Interviewer: The target is a bacterial alkaline-shock protein: MVAHSRPPGKTTVAPEVLVTIARLTTLGIPGVNRLATYPGEVNRLFDRGASEGVKINVEDDKVYIDIYVILNRDVNVREVARNIQAQVARAITEMVGMEVGRVNVHIEDIQY

The starting nanobody, numbered sequentially along its chain, is: EVQLVESGGGLVQAGGSLRLSCVASGISIKGKLMAWYRQPPGNERDWVATIGRTETAYADSVKGRFTVSRDNAKNTLYLQMNSLEPEDTATYYCWDFARDIWGQGTLVTVSS

Designer: Every structure and every effect on binding here comes from computation, not from experiment.

Interviewer: The first candidate is T56->L/D100->W. Binder T56, in CDR2, grazes target T20 and L24, while D100, in CDR3, sits near the like-charged target E94. Is its predicted binding weaker than at the start?

Designer: Yes, much weaker binding is predicted. No reliable pose emerges, so contacts cannot say which mutation is responsible.

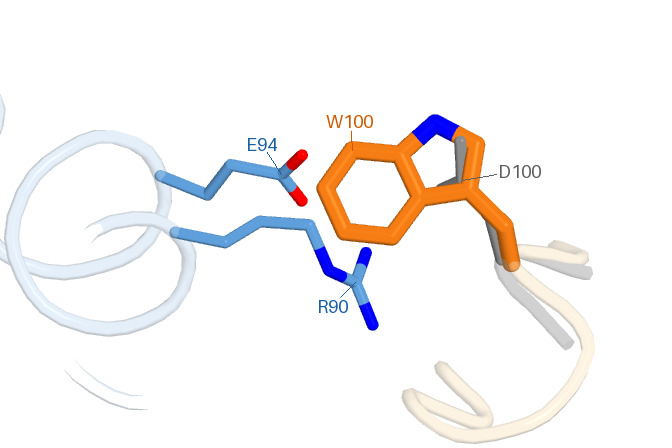
D100->W is overlaid on the earlier pose, with the old side chain gray, the new one orange, and target R90 and E94 blue. Only one of the repeated predictions is pictured each time, with dashes for its possible hydrogen bonds; a bond that most other predictions lack is treated as absent in the text.

Interviewer: Next is L33->A/D100->G. Binder L33, in CDR1, rests against target L24, T25 and M95, and D100 neighbors target E94. Is this an improvement or a regression?

Designer: A large predicted regression, with no dependable placement. Alanine may be too small to cover that largely nonpolar patch, though glycine could also loosen CDR3.

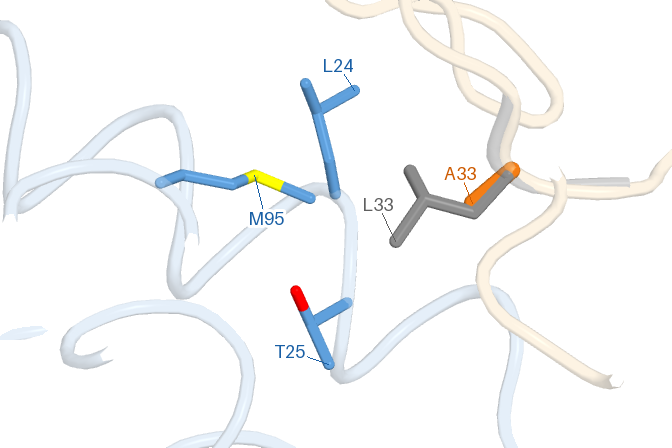
L33->A is overlaid on the earlier pose beside target L24, T25 and M95.

Interviewer: In CDR2, G52 lightly touches target L24, and Y58 brushes target V17. Could G52->E/Y58->G weaken the interaction?

Designer: Yes, it is predicted to weaken it greatly, leaving the pose uncertain. Glutamate may not fit where glycine sits, and removing the tyrosine ring may cost the nanobody internal support.

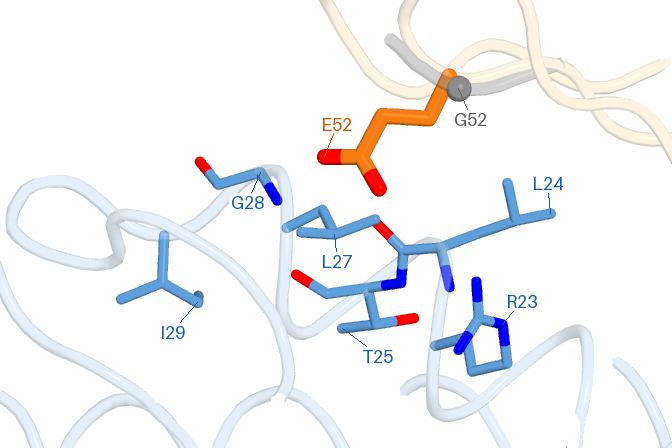
G52->E is overlaid on the earlier pose near target R23, L24, L27 and G28.

Interviewer: In the same loop, R53 lies against target L27 and hydrogen-bonds to the backbone of target L27 and N33. Binder E55 forms a salt bridge with target R23 and touches L24. Would R53->F/E55->N raise or lower binding?

Designer: Lower it sharply, the prediction says, with no convincing pose. Phenylalanine's ring cannot donate those hydrogen bonds, and asparagine lacks the charge for a salt bridge. Either loss could matter.

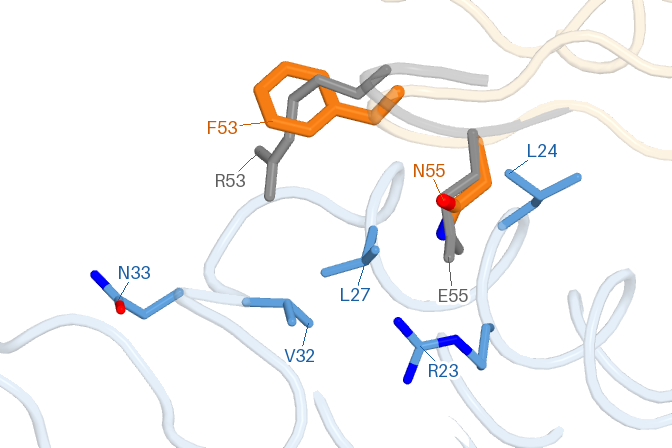
R53->F/E55->N is overlaid on the earlier pose by target R23, L24, L27 and N33.

Interviewer: F97, in CDR3, nestles among target T25, Q87, R90, A91 and M95, with a backbone hydrogen bond to R90. After F97->V, does the binder attach better?

Designer: No, it is modelled to attach far less well, without a clear pose. Valine is hydrophobic too, but probably too short to span these helical residues as the ring does.

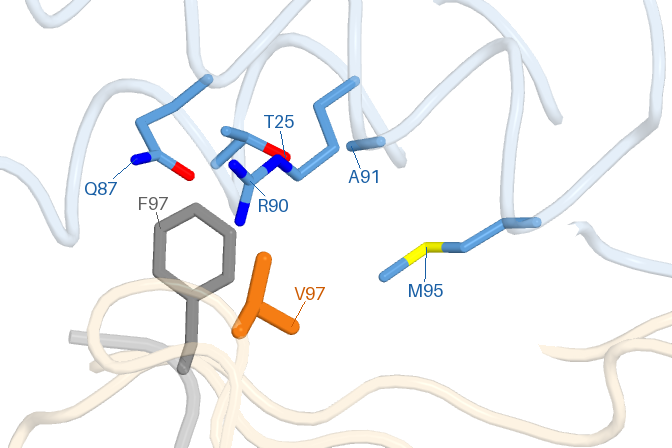
F97->V is shown with target T25, Q87, R90, A91 and M95.

Interviewer: Still on the starting design, K30->R/G31->N changes CDR1 residues that make no consistent contact with the target. Good or bad for binding?

Designer: Good, by prediction, and this becomes the best design so far. Neither new residue steadily touches the target, but binder D100 no longer sits close to target E94. Reduced repulsion might help, though the contacts offer no direct explanation, and neither mutation can be credited alone.

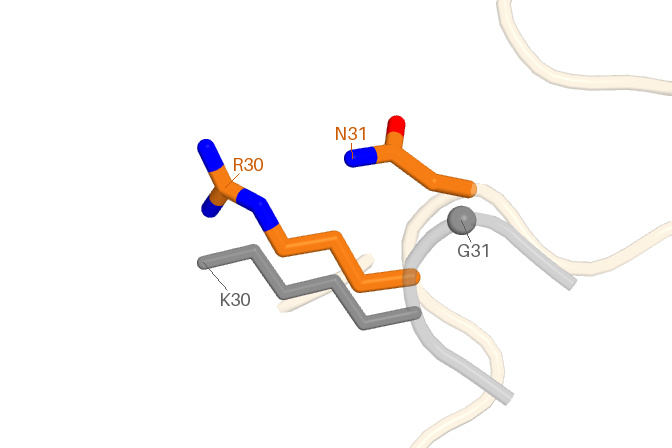
K30->R/G31->N is shown with no target residue near enough to draw.

Interviewer: On that background, F97->L replaces the ring lying among target T25, Q87, R90, A91 and M95. Is this candidate expected to bind less well than the best design so far?

Designer: Yes, far weaker binding is expected, and no trustworthy pose appears. Leucine is larger than valine, so this site may need the flat aromatic shape as well as nonpolar bulk.

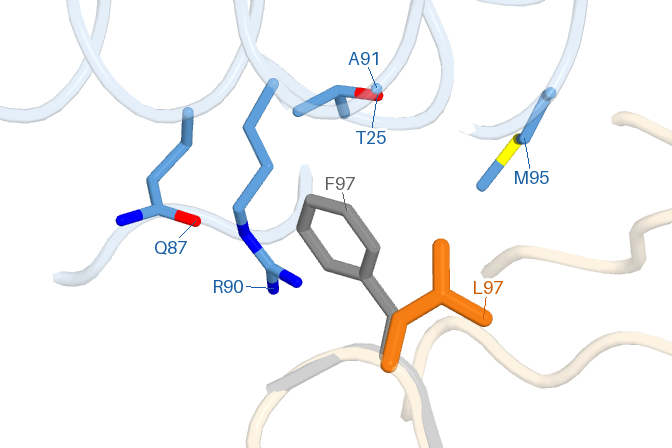
F97->L is overlaid on the earlier pose among target T25, Q87, R90, A91 and M95.

Interviewer: Binder L33 now contacts target L24 and T25. Is L33->V an improvement or a regression?

Designer: A large predicted improvement, so it joins R30 and N31 in the best design so far. V33 keeps only the contact with target L24, while binder E55 shifts its packing from target L24 to R23, its salt-bridge partner. The shorter, branched side chain may let CDR2 settle better against the helix while still covering target L24.

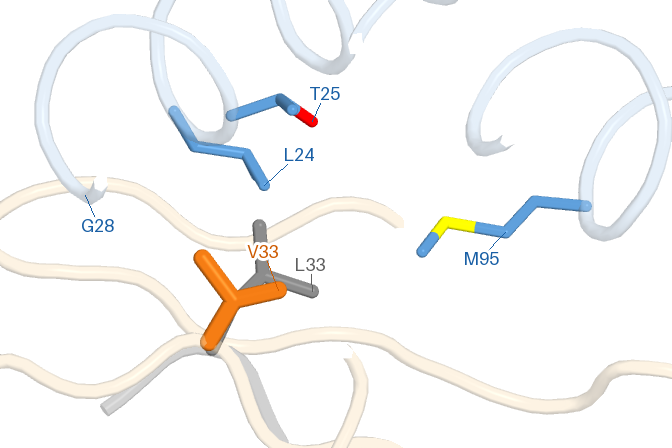
L33->V is shown with target L24, T25, G28 and M95.

Interviewer: W95, in CDR3, leans on target E94. Could W95->D weaken the interaction?

Designer: Unlikely; predicted binding stays similar, and W95 is kept. However, the nanobody adopts a different pose, where D95 forms a salt bridge with target R78. That pairing may compensate for what is lost, so it does not show that aspartate suits the original site beside an acidic residue.

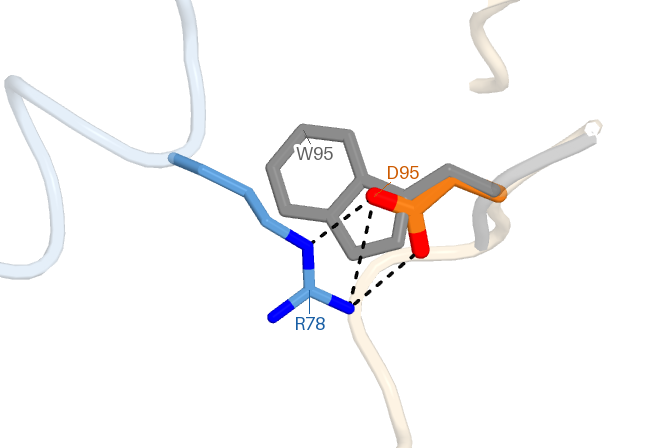
W95->D is shown near target R78, with the old binder overlaid on the new pose.

Interviewer: Binder E55 touches target T20 and pairs with R23, while binder F97 fills its site around target A91. Would E55->F/F97->N raise or lower binding?

Designer: It is expected to lower it. The binder docks differently, with F55 against target Y112 and N97 touching target I107 and hydrogen-bonding to its backbone. These contacts apparently fail to make up for the salt bridge and the original ring.

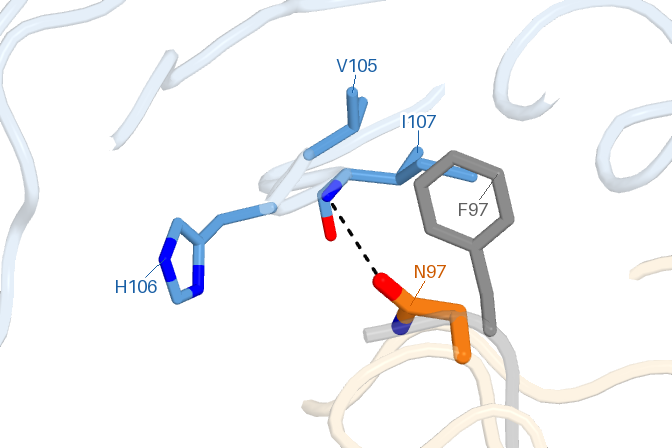
F97->N is shown near target V105, H106 and I107, with the old binder overlaid on the new pose.

Interviewer: Binder G52 only just reaches target L24. After G52->Q, does the nanobody attach better?

Designer: No, computed attachment is far poorer, with no settled pose. As with glutamate earlier, a long side chain may crowd the target helix, or the loop may need a backbone shape that favors glycine.

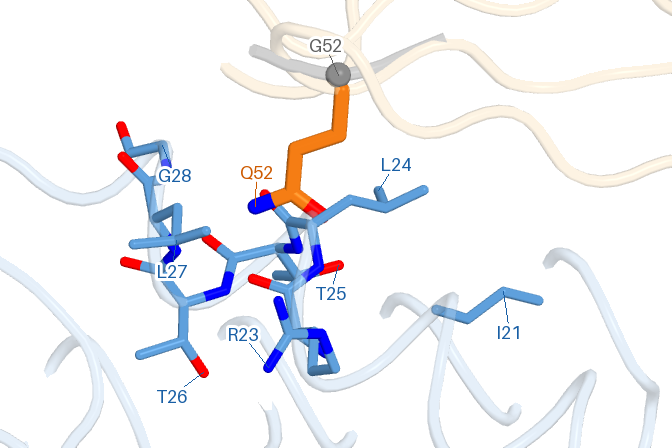
G52->Q is overlaid on the earlier pose near target R23, L24, L27 and G28.

Interviewer: Now take F97->N alone, replacing the ring that meets target T25, Q87, R90, A91 and M95. Good or bad for binding?

Designer: Very bad, according to the prediction. In a different pose, N97 again lies against target I107 and hydrogen-bonds to its backbone. A small polar amide probably cannot supply the packing that holds the original arrangement.

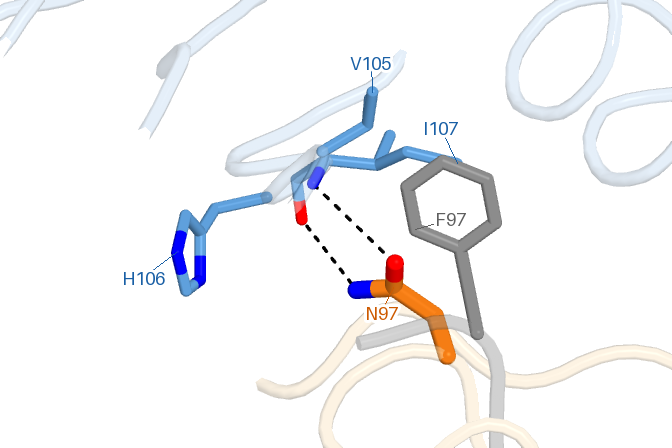
F97->N appears beside target V105, H106 and I107, with the old binder overlaid on the new pose.

Interviewer: Binder R53 now rests on target L27 and hydrogen-bonds to the backbone of target N33, in a strand. Is the R53->Y candidate expected to bind less well?

Designer: Yes, much weaker binding is predicted. Y53 makes no lasting contact with the target. Arginine's flexible stem can lie along a leucine while its tip reaches a backbone carbonyl, a combination that a rigid ring probably cannot reproduce.

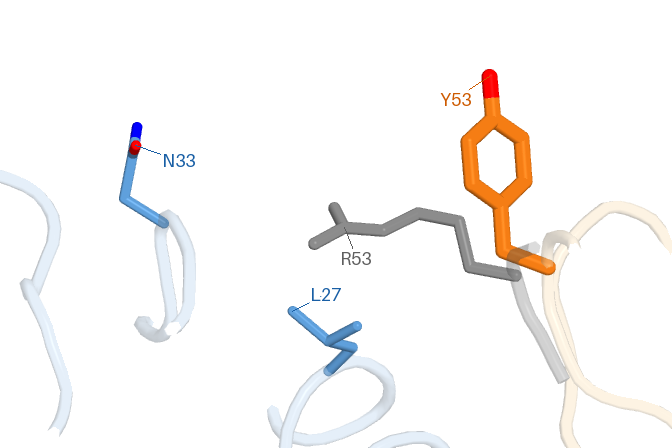
R53->Y is shown with target L27 and N33.

Interviewer: In CDR2, T50 sits against target L24 and M95, and E55 engages target T20 and R23. Is T50->I/E55->Y an improvement or a regression?

Designer: A large computed regression, with no credible pose. Tyrosine gives up the charge pairing and isoleucine may crowd a snug spot, but their effects cannot be separated.

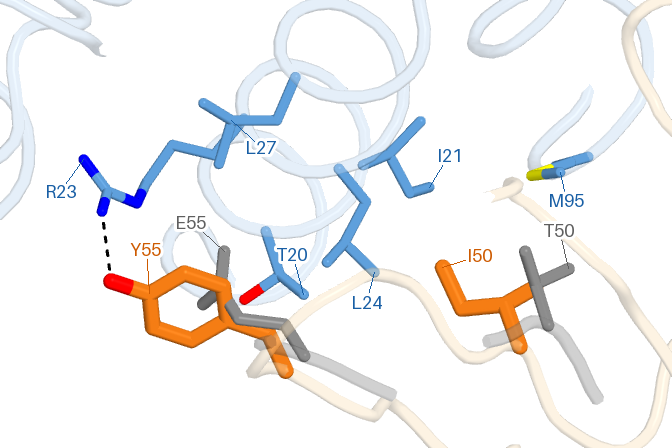
T50->I/E55->Y is shown with target T20, R23, L24 and M95.

Interviewer: F97->S puts serine in place of the ring held among target T25, Q87, R90, A91 and M95. Could it weaken the interaction?

Designer: Unlikely; modelled binding is about the same, and F97 stays. The pose is different, with S97 against target I107, a contact that does not explain why serine fares better than the other replacements. The ring seems necessary for the original pose, though not for every possible one.

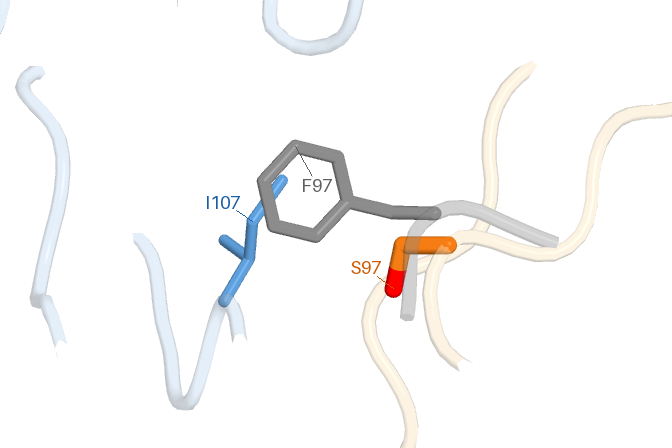
F97->S is shown near target I107, with the old binder overlaid on the new pose.

Interviewer: Binder R53 reaches target L27 and N33, and binder E55 meets target T20 and R23. Would R53->F/E55->Q raise or lower binding?

Designer: It is expected to lower it greatly, and the placement becomes unreliable. Glutamine keeps glutamate's length without its charge. Still, tyrosine at binder position 53 is very costly by itself, so phenylalanine there might account for much of the loss.

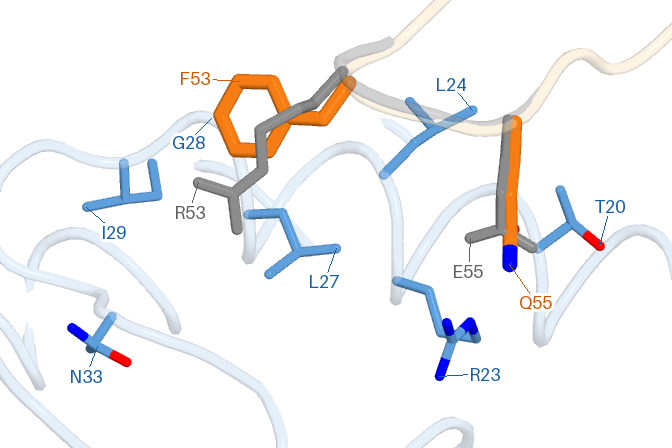
R53->F/E55->Q is overlaid on the earlier pose by target T20, R23, L27 and N33.

Interviewer: Binder V33 touches target L24, and binder F97 occupies its site between target T25 and the helix bearing Q87 and R90. After V33->L/F97->N, does the nanobody attach better?

Designer: No, it is predicted to attach far less well, in a shifted pose. L33 contacts target L24 and T25. N97 touches target Q87, hydrogen-bonds to its backbone and keeps the backbone bond with target R90.

Elsewhere, binder T50 trades target L24 and M95 for I21, binder E55 trades target T20 for L24, and binder Y37 gains packing against target E94. Both mutations are unfavorable separately, and the new contacts probably cannot replace the fit of valine and the ring.

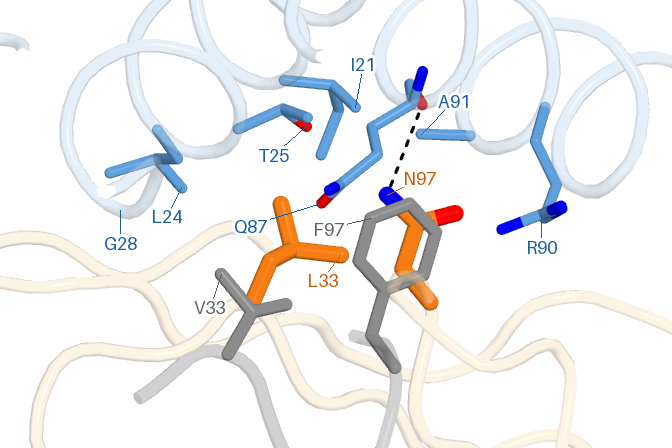
V33->L/F97->N is shown with target L24, T25, Q87 and R90.

Interviewer: Which design is best overall?

Designer: The one carrying K30->R/G31->N/L33->V. It is predicted to bind far better than the start, with moderate confidence in the modelled interface. Its sequence is: EVQLVESGGGLVQAGGSLRLSCVASGISIRNKVMAWYRQPPGNERDWVATIGRTETAYADSVKGRFTVSRDNAKNTLYLQMNSLEPEDTATYYCWDFARDIWGQGTLVTVSS

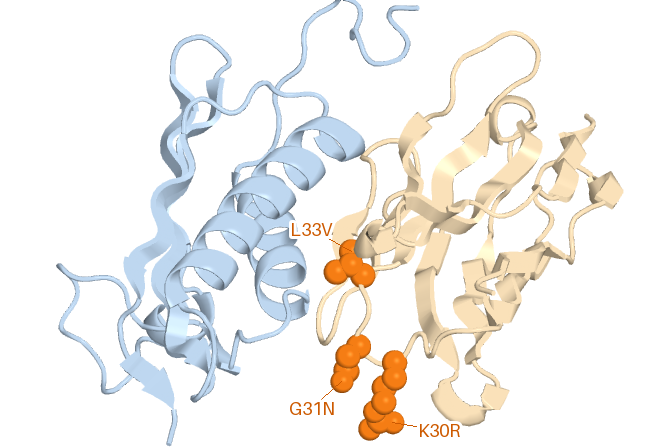
The final complex shows the target in pale blue and the binder in pale orange, with side chains that differ from the start as orange spheres.

Interviewer: What does this target want from a binder?

Designer: The predictions favor close packing on its helices around L24, A91 and M95. That means phenylalanine at binder position 97, valine rather than leucine at 33, and glycine at 52. Alongside that patch, they favor binder R53 reaching target L27 and the N33 backbone. Binder E55 pairing with target R23 also looks useful, although no candidate changes it alone, and R30 with N31 helps as a pair without steady contact.

Binder T50 against target L24 and M95, and binder W95 against target E94, add packing. The framework contributes too, though no mutation tests it: W47 covers target I21 and M95, and Y37 hydrogen-bonds to the backbone of target E94.

The predictions argue against long side chains at binder position 52, aromatic rings at 53, and smaller residues at 97, which unsettle or change the pose even when computed binding holds up.